The binder covered a patch of the ribonuclease P protein component where three stretches of chain meet: a pair of phenylalanines near the N-terminus, a loop built around an asparagine, and a helix end that offers backbone groups for hydrogen bonding. The binder was an antibody Fv, with heavy (HC) and light (LC) chains. All structures and binding effects here are model predictions, not experimental findings.

Target sequence: MLQKFFRLPIQEWMKDKKSKTIAIKGNFFIVRKRENGKNFSRFGVLASAKVFRGAVKRNRIKRKIFEAIRVSGLCQIPGKDILISVLPVAAGLPEEKIMESLPIILEKI

Starting design: VH: EVQLQQSGPELVKPGASVKISCKASGYTFKKHRMHWVKQSHGKSLEWVGYTFASYNKTGYNQKFKSKATLTLDNSSRTAYMELRSLTSEDSAVYYCVRSDFDDDGITALYWGQGTTLTVSS VL: DIKMTQSPSSMYASLGERVTITCKASQGIENVLSWFQQKPGKSPKTLIYRADKLEDGVPSRFSGSGSGQDYSLTISSLEYEDMGIYYCLQGFATPMTFGAGTKLELK

The predicted pose of the binder on its target:
Amino acid sequence: MLQKFFRLPIQEWMKDKKSKTIAIKGNFFIVRKRENGKNFSRFGVLASAKVFRGAVKRNRIKRKIFEAIRVSGLCQIPGKDILISVLPVAAGLPEEKIMESLPIILEKI
Amino acid sequence: EVQLQQSGPELVKPGASVKISCKASGYTFKKHRMHWVKQSHGKSLEWVGYTFASYNKTGYNQKFKSKATLTLDNSSRTAYMELRSLTSEDSAVYYCVRSDFDDDGITALYWGQGTTLTVSS
Amino acid sequence: DIKMTQSPSSMYASLGERVTITCKASQGIENVLSWFQQKPGKSPKTLIYRADKLEDGVPSRFSGSGSGQDYSLTISSLEYEDMGIYYCLQGFATPMTFGAGTKLELK
């Protein structure tokens, strides 16, 4: 599980209207990145109720995404605040199929 | 045991280039950032930049962006720093430094033995 | 760039004395601060990481404290082998930056 130090404060992200944001779209994810000036990267995950109707399922997919990020060592890449959103096209798909596409989009960060 | 073995001392003329190596042994080379640090006259320390093999990332302190080129060879577990257009201001001890990373952030730094560069006219 | 202001630049202390060295960052660095020691003719040795974590193999007389912009390294009882130059390093922002060092000498 990715520790809080490396988690993006999403509320602060949403309030910031000035920072340049670059979006990378994959099959089941959109990844938005901003420069943060830090010697490491931070990650946030959005999984809406429209994609995952149960809170248990939403929390489970978030944990799996954060664990993949932790194991990958991507937080060691300096300078990026990264927001990962699960796209609506993923609704109703098995978690395994959604997770198979994650490494591909993470390589583009 | 983590060990960083740097190439030996260099004596070079102004205007030349030099390439310093840092060979890592121990754990997985590609999962850790390798940094380079300049120590001038045994006192001031400056971060030059880093390499990160897992994601083929390299970054530089802006001060050194036109001076240094950082590369790595994953198969030989060796990091390299090339310094070009040498002047006497480049005379220093240069260290490679491996940073470790745990669940709570950056942990210990492991330092190479240093490479002394002397640029003499 | 984050400026690290280290104090004092040098100091004299007696064996057994409690020694405190400080670093002030020009902005908050969220405890991403290391302390290391360099003895004459040797490469640096890390003592403390993340402000207050003792590196394996480092004597327990060394400790670190602080938060935000203000950090300290303490040696609870100075030993002869503790002479050398001590540096702080912030790893929070790019570029990483060092304090100017504190030379610790026997009285």
């Amino acid at each position: 599980m990715l520790q809080k130090f490396f988690r993006l404060p999403i509320q602060e992200w949403m309030k910031d209207k000035k920072s340049k944001t670059i979006a990378i779209k994959g099959n089941f994810f959109i990844v938005r990145k901003r420069e943060n000036g830090k010697n490491f990267s931070r990650f946030g995950v959005l999984a809406s109720a429209k994609v995952f109707r149960g809170a248990v399922k939403r929390n489970r997919i978030k944990r799996k995404i954060f664990e993949a990020i932790r194991v990958s060592g991507l937080c060691q890449i300096p300078g990026k605040d990264i927001l990962i959103s699960v796209l609506p096209v993923a609704a109703g798909l098995p978690e395994e199929k959604i997770m198979e596409s994650l490494p591909i989009i993470l390589e583009k960060i | 045991e983590v060990q960083l073995q740097q190439s030996g001392p260099e004596l070079v003329k102004p205007g030349a280039s030099v390439k310093i190596s840092c060979k890592a042994s121990g754990y997985t080379f590609k999962k850790h950032r390798m940094h380079w640090v300049k120590q001038s006259h045994g006192k001031s320390l400056e971060w030059v930049g880093y390499t990160f093999a897992s994601y083929n990332k390299t970054g530089y302190n802006q001060k050194f962006k036109s001076k240094a080129t950082l590369t790595l060879d994953n198969s030989s577990r060796t990091a390299y720093m090339e310094l070009r257009s040498l002047t006497s201001e480049d005379s220093a001890v240069y260290y490679c430094v491996r940073s470790d990373f745990d669940d709570d952030g950056i942990t210990a730094l492991y330092w190479g033995q240093g490479t002394t560069l002397t640029v003499s006219s | 760039d984050i400026k690290m202001t280290q104090s004092p630049s040098s100091m004299y202390a007696s064996l057994g004395e409690r020694v405190t060295i400080t670093c002030k960052a020009s902005q908050g660095i969220e405890n991403v601060l290391s302390w290391f020691q360099q003895k004459p003719g040797k490469s640096p040795k890390t003592l403390i990481y993340r402000a207050d974590k003792l590196e394996d193999g480092v004597p327990s007389r060394f400790s670190g404290s602080g938060s935000g912009q203000d950090y300290s390294l303490t040696i609870s009882s100075l030993e002869y082998e503790d002479m050398g130059i001590y540096y702080c390093l912030q790893g929070f922002a790019t570029p990483m930056t060092f304090g100017a060092g504190t030379k610790l000498e026997l009285k």

Numbering runs sequentially along each chain. Binder residues carry HC or LC, and unprefixed residues belong to the target. Each mutant was built on the best design so far and compared with it.

The first mutant combined HC Y50F, HC D103N and HC D104Y. HC Y50 had rested on P78, HC D103 had met Q3 and formed a salt bridge with R70, and HC D104 had grazed Q3, F5 and F6. The substitutions left predicted binding about unchanged and were not kept. HC F50 still lay on P78, suggesting that the hydroxyl was dispensable. The salt bridge disappeared, perhaps offset by HC Y104 settling against Q3.

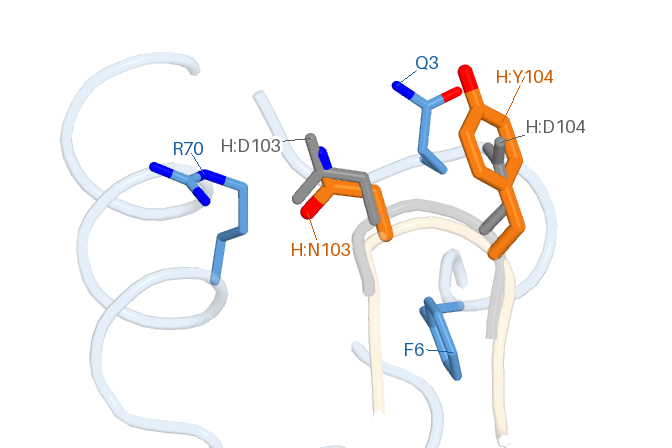
HC D103N and HC D104Y near Q3, F6 and R70, with old side chains gray, new ones orange and target residues blue. These views use one predicted model apiece and draw its polar contacts as dashes; the text goes by what most predictions agree on, which may be fewer bonds.

HC R33Y replaced an arginine that lay against Q76 and hydrogen-bonded to N39 and to the backbones of both. This binder was predicted to stick far worse than the starting design, and it could not be placed reliably. Tyrosine probably could not reproduce the spread of hydrogen-bond donors with which arginine bridged separate target segments.

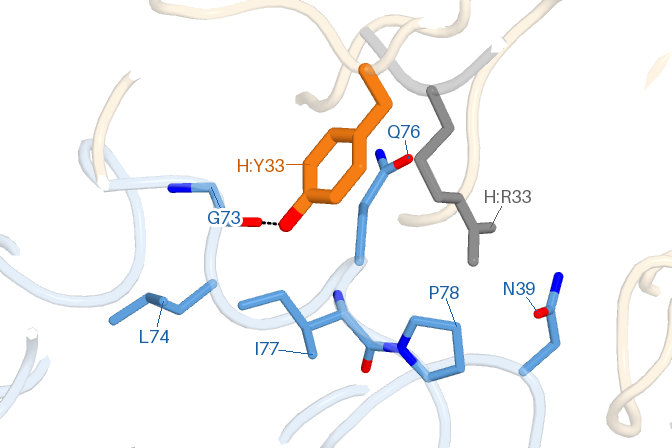
HC R33Y beside N39, Q76 and neighboring target residues.

Next came HC F52L, HC D104G and LC T94V. HC F52 had pressed against Q76 and I77, HC D104 had skimmed the N-terminal patch, and LC T94 had shared a backbone hydrogen bond with G37. In the model the changes seemed to do little, and they were dropped. HC L52 retained only Q76, and HC G104 stayed marginal. LC V94 preserved the backbone bond and leaned on N39, plausibly because valine has threonine's branched shape.

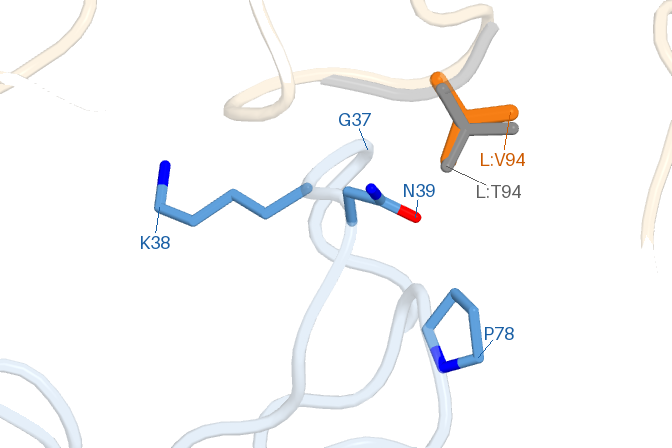
LC T94V with G37, K38, N39 and P78.

LC T94Q put a longer polar side chain on the residue that bonded to G37. It left the modelled hold far looser, with no dependable binding geometry. Although the original bond used the backbone, a compact side chain may have been needed to fit beside this loop.

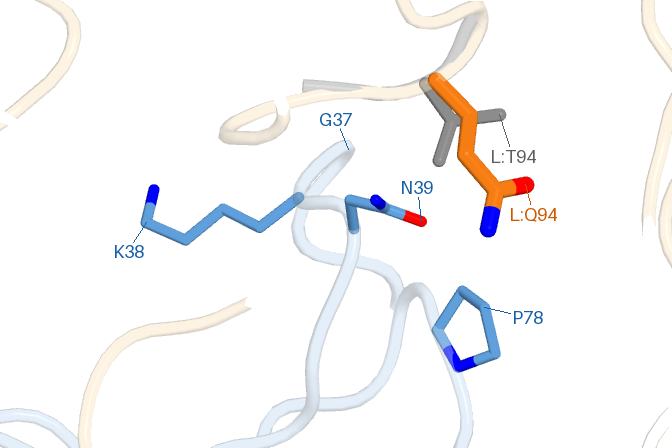
LC T94Q laid onto the earlier design's pose, near G37, K38, N39 and P78.

Another mutant joined HC F101G, LC E30D and LC M96R. HC F101 had nestled against F6, C75 and Q76, LC E30 had brushed F5, and LC M96 had lain against N39. By prediction, this variant probably bound less strongly. All three new residues made only glancing contact. HC I106 reached F6 and LC R50 engaged Q3 and F5, but HC K57 left I77 and HC D103 lost its salt bridge. Removing the aromatic ring was a plausible cause, though the new arginine could also have contributed.

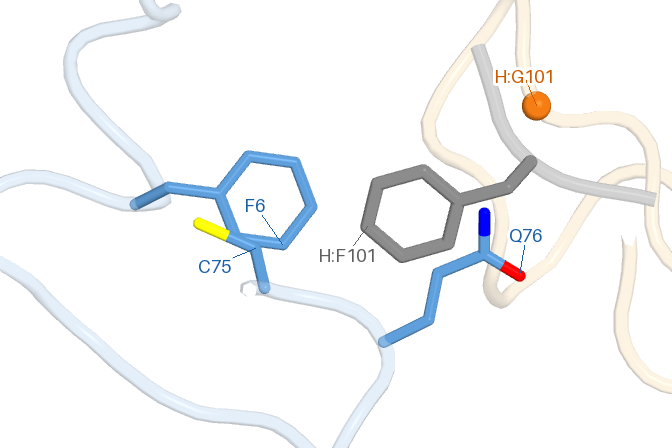
HC F101G with F6, C75 and Q76.

LC T94G removed the side chain from the backbone partner of G37. It greatly weakened predicted binding, and no trustworthy pose emerged. With valine tolerated and glutamine not, the likely requirement was a small, beta-branched residue that steadied the backbone. The starting design remained the best so far.

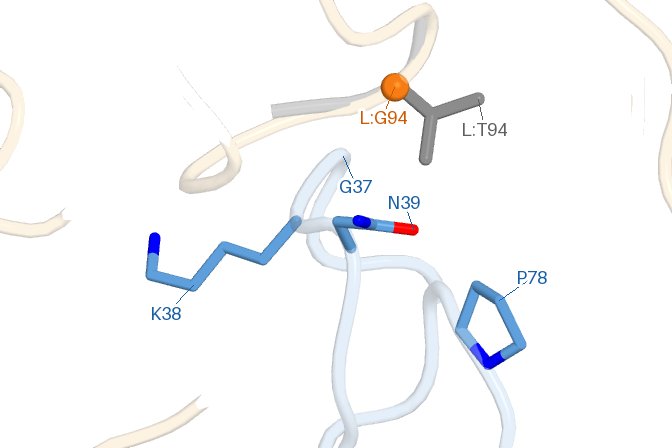
LC T94G superimposed on the earlier design's pose, beside G37, K38, N39 and P78.

HC H32Y, HC S54R and HC D102N altered the fringe of the interface. HC H32 had grazed Q76, HC S54 had lacked a steady partner, and HC D102 had brushed F6. The binder bearing them was predicted to stick better, and all three were carried forward. HC Y32 and HC N102 remained peripheral, while HC R54 only just reached S72, so the contacts did not explain the gain.

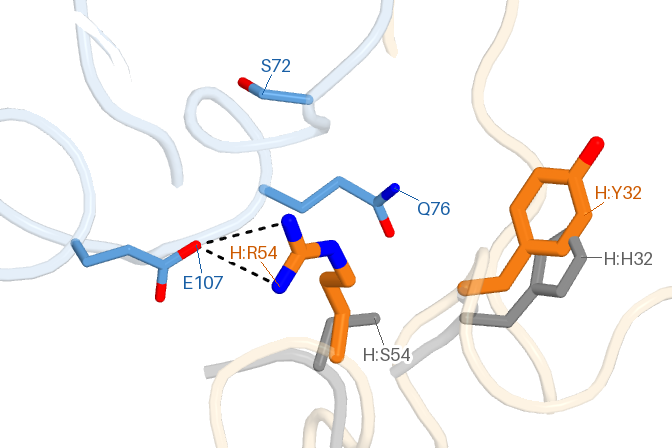
HC S54R and HC H32Y with S72, Q76 and E107.

LC M96Q exchanged the methionine lying against N39 for a polar residue of similar length. The change seemed to help in the model and was kept. LC Q96 still lay against N39, where an amide may have better suited the polar surroundings. Elsewhere, HC D104 gained a salt bridge with R70, HC I106 met F5, and HC F101 traded C75 for F40, while HC R33 lost a backbone hydrogen bond with Q76. Some of the benefit may therefore have been indirect.

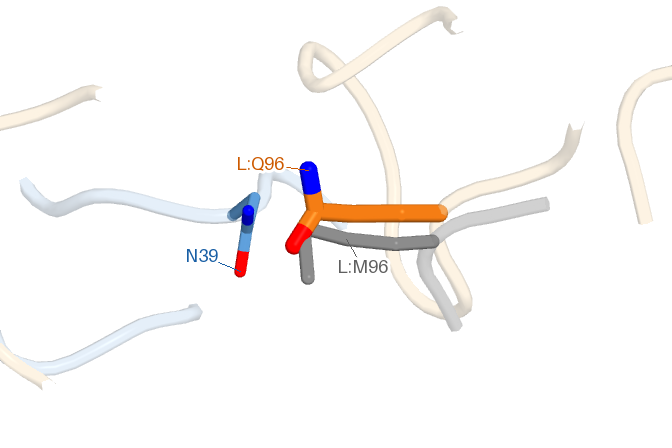
LC M96Q next to N39.

LC F92Y added a hydroxyl to a residue that rested on K38 and F40 and bonded backbone to backbone with N39. It left the computed hold about as it was and was not adopted. Tyrosine kept those contacts and added a hydrogen bond to K38, which may have offered little over bonding to water.

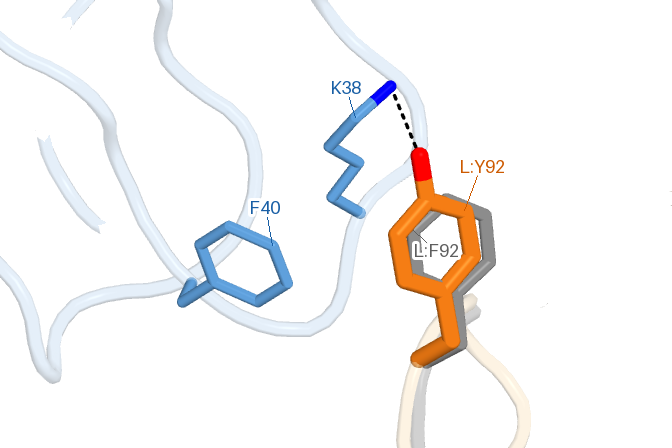
LC F92Y with K38 and F40.

HC Y55W, HC D103V and HC D104Q came together. HC Y55 had bonded to the S72 backbone and covered S72, L74 and I77. By then HC D103 lay against R70 and bonded to Q76, while HC D104 paired with R70 and made a backbone hydrogen bond with Q3. The variant probably bound less strongly, according to the model, and was discarded. HC W55 kept the tyrosine's contacts and reached E107, but HC V103 and HC Q104 largely disengaged. HC R54 gave up bonds it had acquired to the V71 and S72 backbones for a salt bridge with E107. Either disturbance could have mattered, although removing both aspartates had been tolerated in the first mutant.

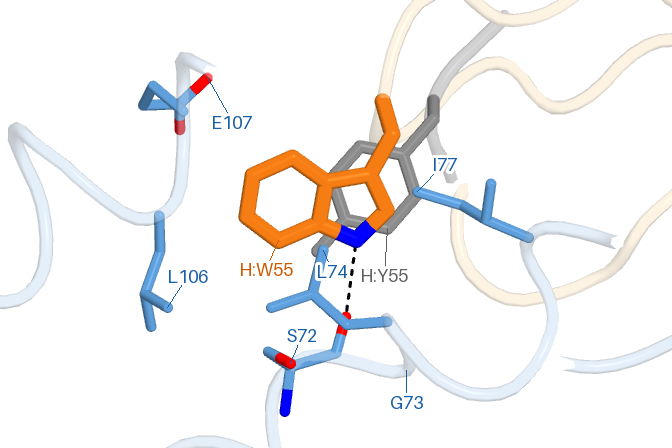
HC Y55W among S72, L74, I77 and E107.

The next mutant carried HC K31R, HC F52Y and HC Y55K. The old residues had supplied, respectively, a backbone hydrogen bond with Q76, a ring against Q76 and I77, and contacts with S72, L74 and I77. The substitutions left predicted binding essentially unchanged and were set aside. The bonds to Q76 and S72 survived, and HC Y52 added one to the G73 backbone. HC K55 lay along L74 and I77, its hydrocarbon stem apparently standing in for the ring.

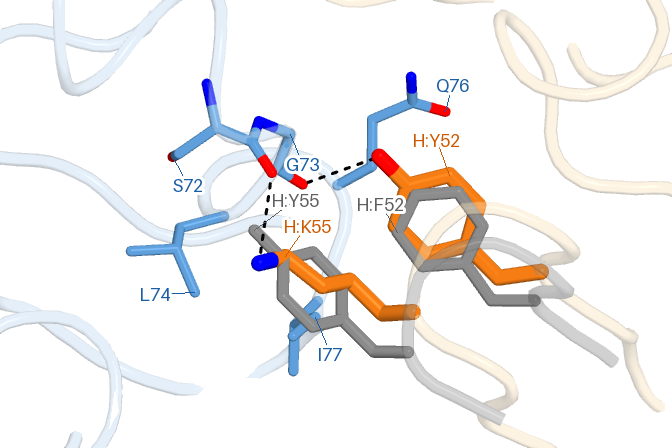
HC Y55K and HC F52Y with S72, G73, L74, Q76 and I77.

LC E30D, LC E55K and LC A93Y followed. LC E30 had skimmed F5, LC E55 had made no lasting contact, and LC A93 had lightly touched G37, K38 and N39. This binder was expected to stick better than the best design so far, and took its place. LC Y93 settled against K38 and neighboring LC F92 gained F5, while LC D30 and LC K55 added no contacts. A ring along the lysine's stem was a plausible benefit, but its effect could not be separated from the others, including the charge reversal.

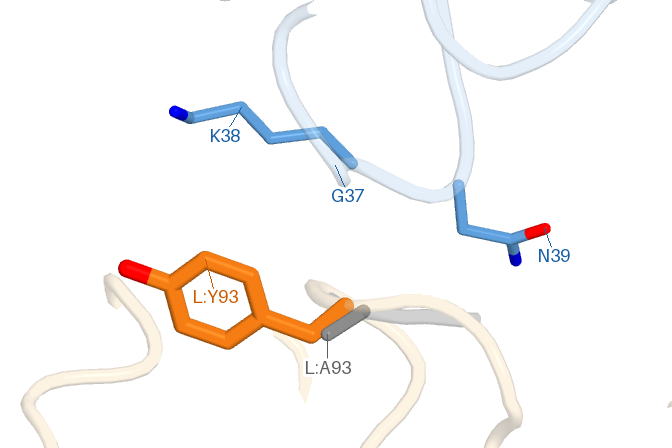
LC A93Y alongside G37, K38 and N39.

HC R54Q replaced the arginine that leaned on S72 and bonded to the V71 and S72 backbones. The change seemed to do next to nothing to predicted binding, so arginine stayed. Glutamine kept the S72 backbone bond, suggesting that a neutral donor could serve at this helix end.

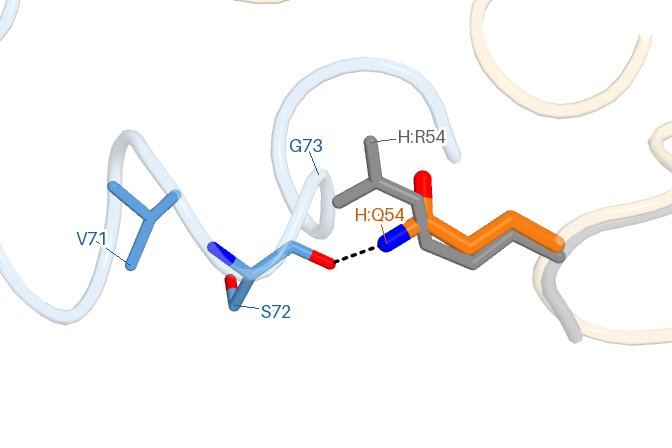
HC R54Q near V71, S72 and G73.

HC F52W, HC F101Y and LC R50F each introduced a different ring. HC F52 had rested on Q76 and I77, HC F101 had sat among F5, F6 and F40, and LC R50 had grazed F5. They left the modelled hold far looser and were rejected. Yet HC W52 added G73, LC F50 lay on F5, and HC Y101 exchanged F5 for Q76 and a bond to the N39 backbone. These contacts did not account for the loss, though crowding or burial of a hydroxyl might have.

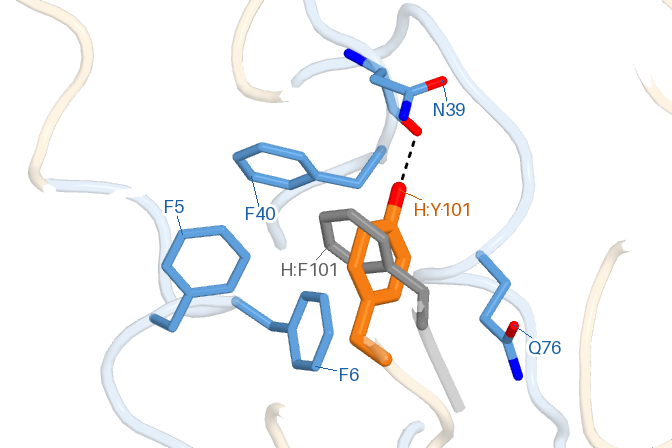
HC F101Y among F5, F6, N39, F40 and Q76.

HC R54K, HC G105Y and LC G91L changed the arginine at V71 and S72, a glycine brushing F6, and a glycine whose backbone bonded to N39. In the prediction this variant probably bound about as strongly, and it was not kept. HC K54 and LC L91 preserved their predecessors' bonds. HC Y105 gained Q3 and F5, perhaps balanced by HC D103 slipping off R70.

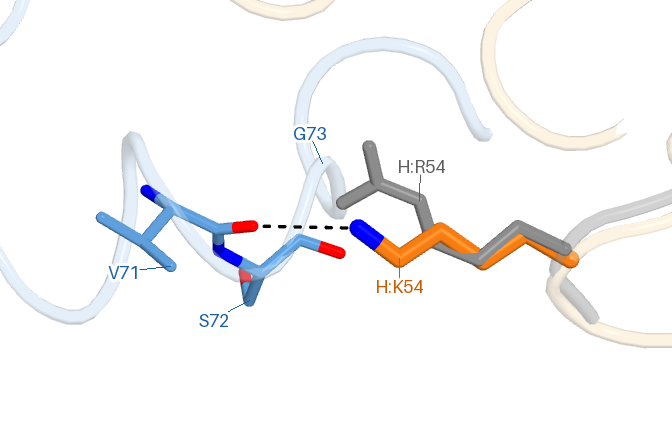
HC R54K beside V71, S72 and G73.

The best design overall carried HC H32Y, HC S54R, HC D102N, LC E30D, LC E55K, LC A93Y and LC M96Q. It was predicted to bind far better than the start, with a confidently modelled interface.

Final design: VH: EVQLQQSGPELVKPGASVKISCKASGYTFKKYRMHWVKQSHGKSLEWVGYTFARYNKTGYNQKFKSKATLTLDNSSRTAYMELRSLTSEDSAVYYCVRSDFNDDGITALYWGQGTTLTVSS VL: DIKMTQSPSSMYASLGERVTITCKASQGIDNVLSWFQQKPGKSPKTLIYRADKLKDGVPSRFSGSGSGQDYSLTISSLEYEDMGIYYCLQGFYTPQTFGAGTKLELK

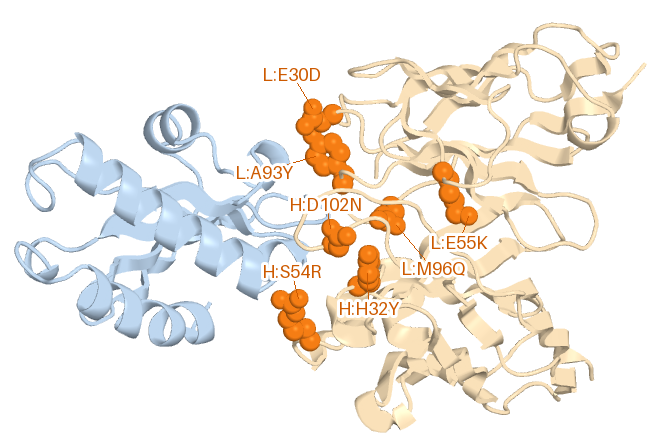
The final complex, with the target pale blue, the binder pale orange and side chains that differ from the start as orange spheres.

For this target, the predictions favored arginine at HC 33 to bridge N39 and Q76, and threonine or valine at LC 94 for backbone pairing with G37. Along the same target loop, they preferred glutamine to methionine at LC 96 and accepted phenylalanine or tyrosine at LC 92. Tyrosine at LC 93 belonged to a favorable combination. The best design also set HC F101 among the target's phenylalanines and placed HC D103 and HC D104 by R70, though these positions were only tested in groups.

The helix end appeared more forgiving, accepting arginine, lysine or glutamine as the donor at HC 54, and tyrosine or lysine across L74 and I77 at HC 55. The predictions argued against tyrosine at HC 33, glycine or glutamine at LC 94, and the combinations that replaced HC F101 or paired HC W55 with loss of both aspartates. Extra contacts alone were no assurance of better predicted binding.